How does a small protein take hold of a nonpolar patch that is surrounded by charges? That was the problem posed by this site on CutC, a PF03932 family protein from Acidobacteriota. Alanine, valine, leucine and proline lay beside lysine, arginine and glutamate, and covering such a surface means displacing water from groups that differ greatly in how readily they give it up.

The target sequence was: MSSLPLLEICLESVESAVAAERGGAQRVELCANLLEGGTTPSAGTIRAARERLTIGISVMVRPRGGDFLYSDAEFDAMRHDITMAKELGADGIVLGLLKPDGTVDVKRTRVLAALAAPLPVTFHRAIDVTRDLPEALEAVIAAGAARVLTSGGKSSVADAIPVVRSMTEQAGDRIRVMPGCGITLANILDIARGTGAQELHIALDEPVESGMNYRKPGIPMGGVADREFVTFTTAEASVRDVMKRLETLRSSVAV

The starting design, a 64-residue minibinder, was: GLEDMTEEELEEYIVAIVYEIDDTEDAIVAAGEGAPGNDARRARVAELQVLLAEVRRELQKFYE

All the structures and binding effects here were computed, and would have to be confirmed by experiment.

In the starting model, the binder's first helix laid I14, V15, V18 and Y19 against the target stretch containing R110, V111, A114 and L115, while acidic side chains paired with the target's K86, K107 and R110. The second helix met the loop around the target's P118. Each candidate was built on the running best, initially this starting design, and compared with it.

The first candidate carried V18E, in the binder's first helix, where the valine had rested against the target's R110 and V111. It scored far below the starting design and was set aside. No reliable bound arrangement emerged, so the explanation is an inference: a carboxylate probably could not afford to lose its water in a place that had suited a small hydrocarbon side chain.

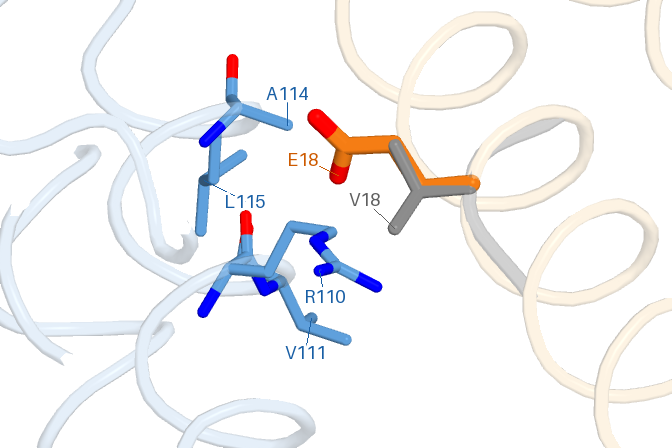
V18E is overlaid on the earlier design's pose, with the old side chain in gray, the new one in orange, and target residues R110, V111, A114 and L115 in blue. Each close-up shows one of several predicted models, with close polar atoms joined by dashes; only those that persist from model to model count as bonds in the text.

One helical turn along came D22V. The binder's aspartate had leaned on the target's K107 and formed a salt bridge with R110. Computed binding went up, and this candidate became the running best. Valine lay against both target residues, plausibly because lysine and arginine have long hydrocarbon stems beneath their charged tips. Contacts shifted elsewhere too, and may have contributed. Binder E11 traded its salt bridge with target K86 for a hydrogen bond to T83, binder E12 paired with R79, and binder I14 reached L115, while the binder's D26 and Y63 let go of K107 and P118, respectively.

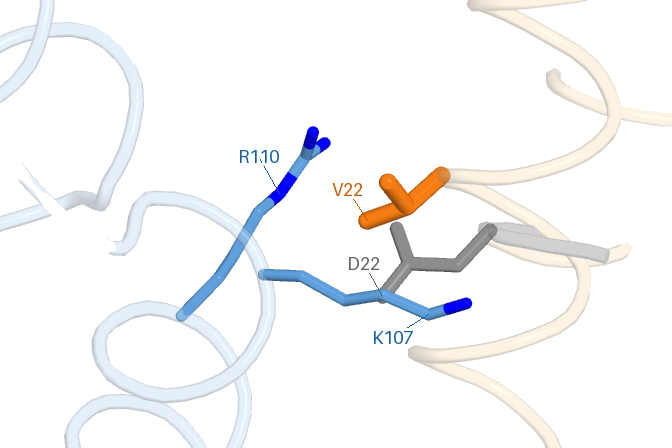
D22V is shown with the target's K107 and R110.

Near the beginning of the first helix, E7N replaced a glutamate that had sat close to another negative charge, the target's E87. The candidate scored about level with the running best and was not kept. Asparagine only grazed E87. Apparently, removing the like charge was not enough to matter, even with binder E11 now settling against target T83.

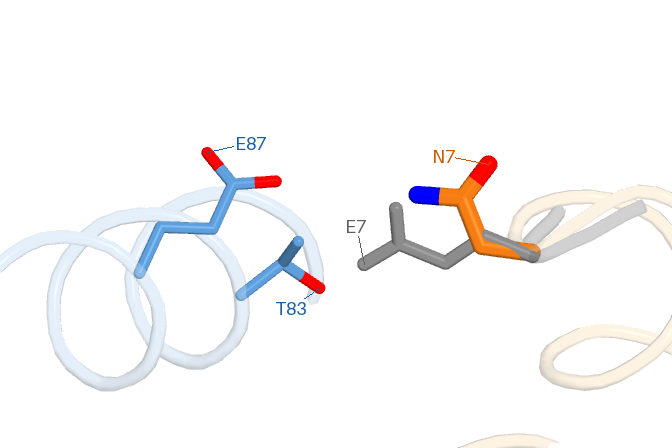
E7N is shown beside the target's T83 and E87.

E25S changed a glutamate farther along that helix, one that had formed a salt bridge with the target's R110. This candidate was predicted to bind far more weakly, and the glutamate stayed. The variant could not be placed on the target with confidence. Serine is short and neutral, so the likely cause was the loss of a charged partner able to reach the arginine.

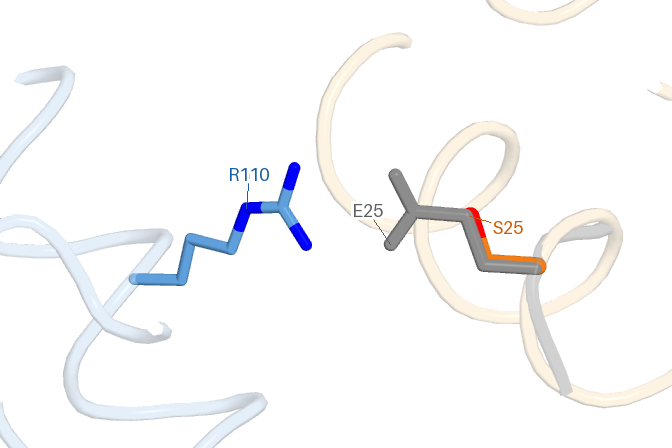
E25S is laid onto the earlier design's pose, next to the target's R110.

On the binder's second helix, R56V replaced an arginine that had lain across the target's A114 and A117. Computed binding hardly moved, and the running best stood. Valine made only glancing contact with the two alanines, and binder V22 lost its contact with target R110. A nonpolar residue might seem a natural match for alanines, but this one may have been too short to profit.

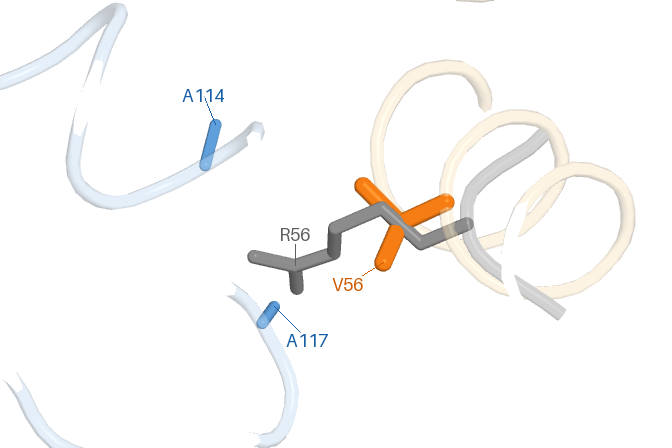
R56V is shown with the target's A114 and A117.

The next candidate combined E7R and I21L, both in the first helix. The glutamate still faced the like charge of the target's E87, and the isoleucine had just brushed R110. The pair was superior by the score, and both mutations were carried forward. Arginine formed a salt bridge with E87 and rested on the target's T83, while leucine remained at the fringe of R110. Turning repulsion into attraction would explain why this helped when neutral asparagine had not, although neither mutation was tested alone.

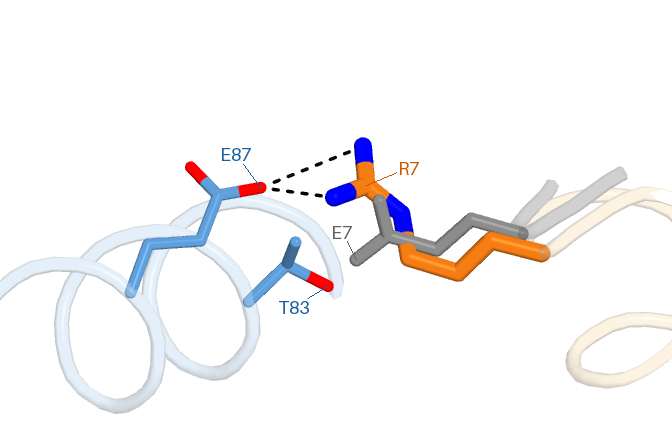
E7R is shown with the target's T83 and E87.

D23K and E25K were then made together in the first helix, where the binder's aspartate had paired with target K107 and its glutamate with target R110. Computed binding fell sharply, and both were dropped. The model offered no trustworthy pose. Two lysines facing two positive target residues presumably brought repulsion, but the share due to D23K was unclear, since replacing E25 alone had already been very costly.

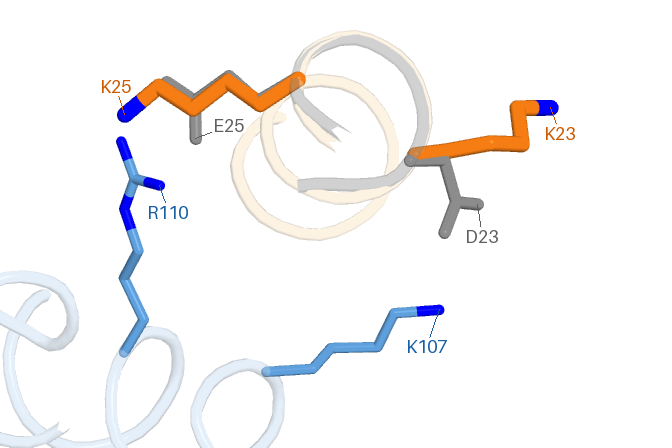
D23K and E25K are overlaid on the earlier design's pose, with the target's K107 and R110.

E11K reversed the charge of a first-helix glutamate that had hydrogen-bonded to the target's T83 and lain against L115. The mutation was expected to reduce affinity and was not adopted. Yet lysine kept both interactions, so the contacts did not explain the decline. One possibility is that a positive charge sat less comfortably near the target's K86, which had been this position's partner in the starting model.

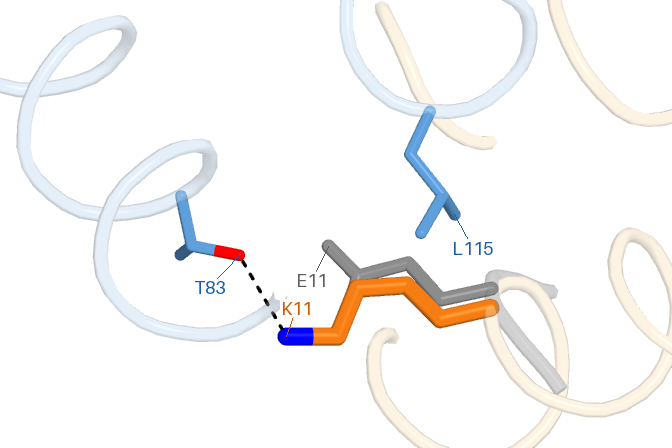
E11K is shown with the target's T83 and L115.

Next door, E12Q neutralized the binder glutamate that had formed a salt bridge with the target's R79. Predicted affinity was essentially unchanged, so the running best kept E12. Glutamine found no lasting contact with the target. The bridge seemed to be worth little, as can happen when water solvates two charges about as well as they stabilize each other.

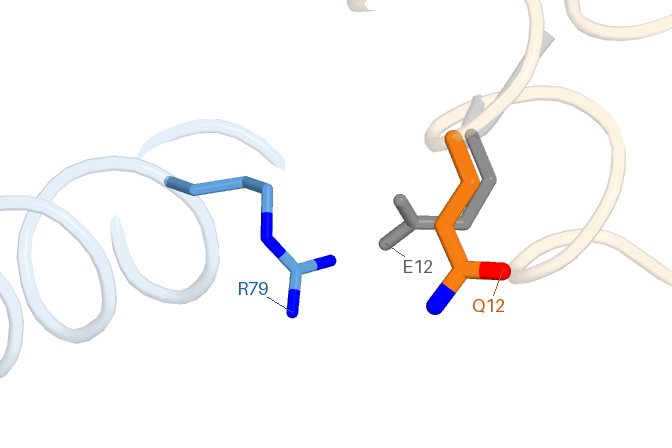
E12Q is shown near the target's R79.

Back on the second helix, R56Q replaced the arginine resting on the target's A114 and A117. This candidate was predicted to bind far more tightly and took over as the running best. Glutamine formed a hydrogen bond to the backbone of A114, a reminder that even alanine offers a polar partner through its main chain. Valine had also removed the positive charge, to no effect, so the likelier explanation was an amide with suitable reach and geometry.

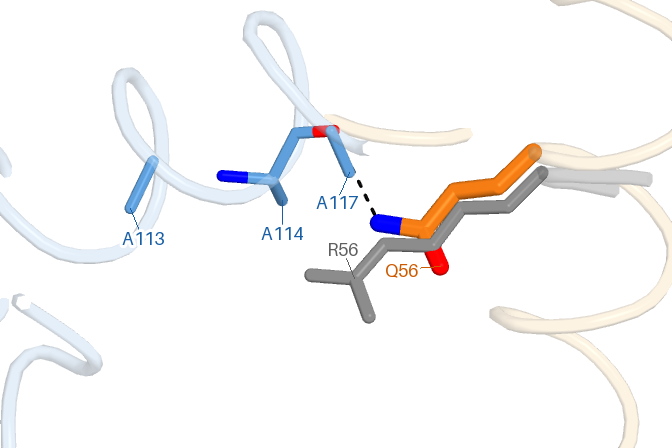
R56Q is shown with the target's A113, A114 and A117.

L59D put an acid one turn farther along the second helix. The leucine had begun against the target's A117 and P118, but in the running best it only skimmed K86 and L115. The two designs scored about the same, and leucine was retained. Aspartate did gain a salt bridge with target K86, and binder Y63 came to rest on target T83. Perhaps the cost of drawing a carboxylate out of water cancelled those gains.

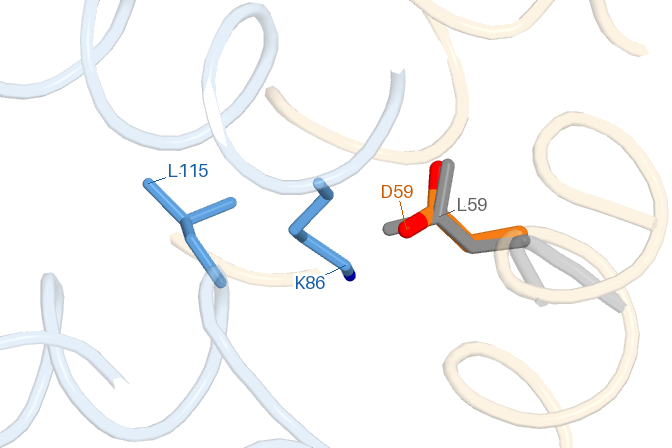
L59D is shown beside the target's K86 and L115.

D39A altered a second-helix aspartate that had made no consistent contact with the target. It left computed binding about where it was and was not taken forward. Alanine made no consistent contact either, as one would expect of a position away from the interface.

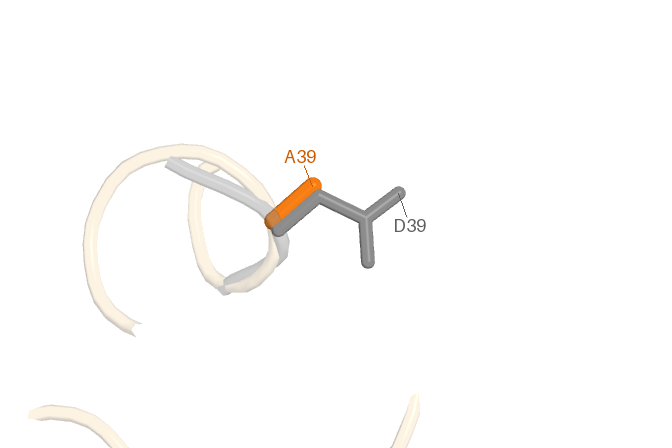
D39A is shown with no target residue close enough to be drawn.

With Q60L, the residue replaced was a second-helix glutamine lying against the target's P118. The candidate was neither superior nor inferior by the score, and glutamine remained. Leucine sat against the same proline, which suggested that either side chain could supply this contact and that extra nonpolar character added little.

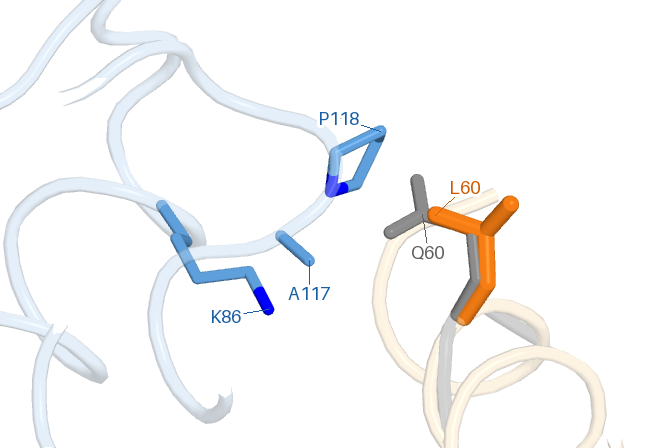
Q60L is shown with the target's K86, A117 and P118.

L21D revisited the first-helix leucine at the very edge of the target's R110. No appreciable change in affinity was predicted, and the running best held. Aspartate formed a salt bridge with R110, but that arginine already had the binder's E25 as a partner, so a second acid may have had little to add.

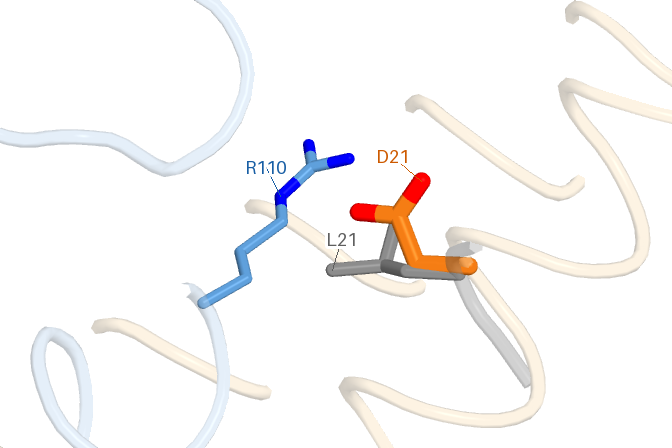
L21D is shown next to the target's R110.

Another candidate paired E25Q in the first helix with Q56F in the second. The glutamate had formed its salt bridge with target R110, and the glutamine its hydrogen bond to the backbone of target A114. The combination scored far below the running best and was rejected. Binder Q25 still reached R110, though with a hydrogen bond in place of the ion pair, while F56 lay on the target's A117 and P118 without the backbone bond. Either loss could have mattered, and their effects could not be separated.

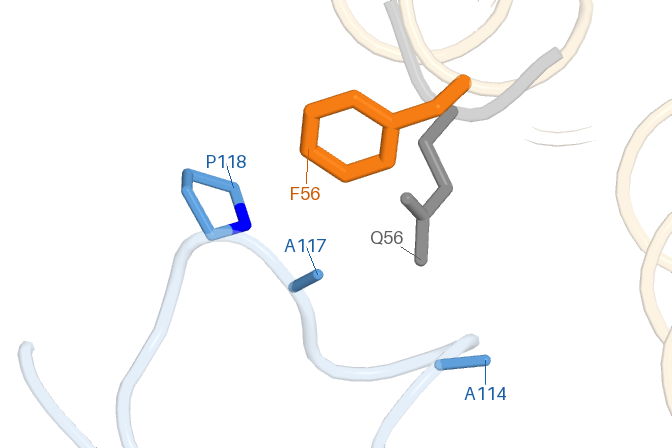
Q56F is shown with the target's A114, A117 and P118.

The best design overall was therefore the one carrying E7R, I21L, D22V and R56Q. It was predicted to bind far more tightly than the start, and its interface was modelled with confidence.

Its sequence was: GLEDMTREELEEYIVAIVYELVDTEDAIVAAGEGAPGNDARRARVAELQVLLAEVQRELQKFYE

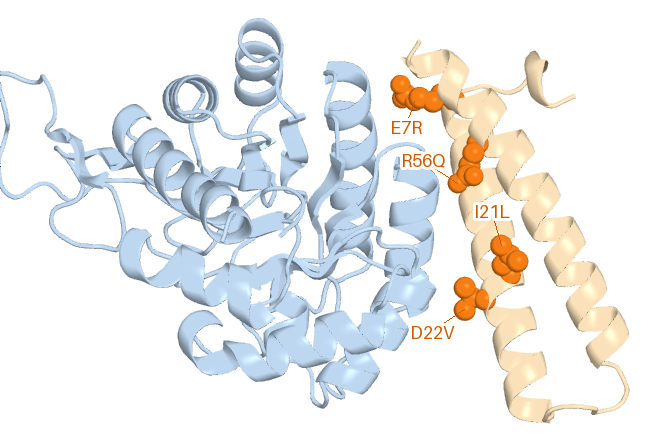
The whole final complex is shown with the target in pale blue, the binder in pale orange, and the side chains that differ from the start as orange spheres.

So what did this target want from a binder? The predictions favored a largely nonpolar face on the first helix, with I14, V15, V18, Y19 and V22 covering the target's V111, A114 and L115 and lying along K107 and R110. Beside that face, they favored glutamate at binder position 25, paired with R110, and glutamine at position 56, bonded to the backbone of A114. Glutamate was preferred to lysine at position 11. Arginine at position 7, opposite the target's E87, and aspartate at position 23, opposite K107, also fitted the pattern, though the evidence for each came from a double mutation.

Binder positions 12, 21, 39, 59 and 60 tolerated the single mutations tried there, and an extra salt bridge did not by itself raise computed binding. What the predictions argued against was a negative charge at position 18, lysines facing the target's own positive charges, and giving up the carboxylate at position 25.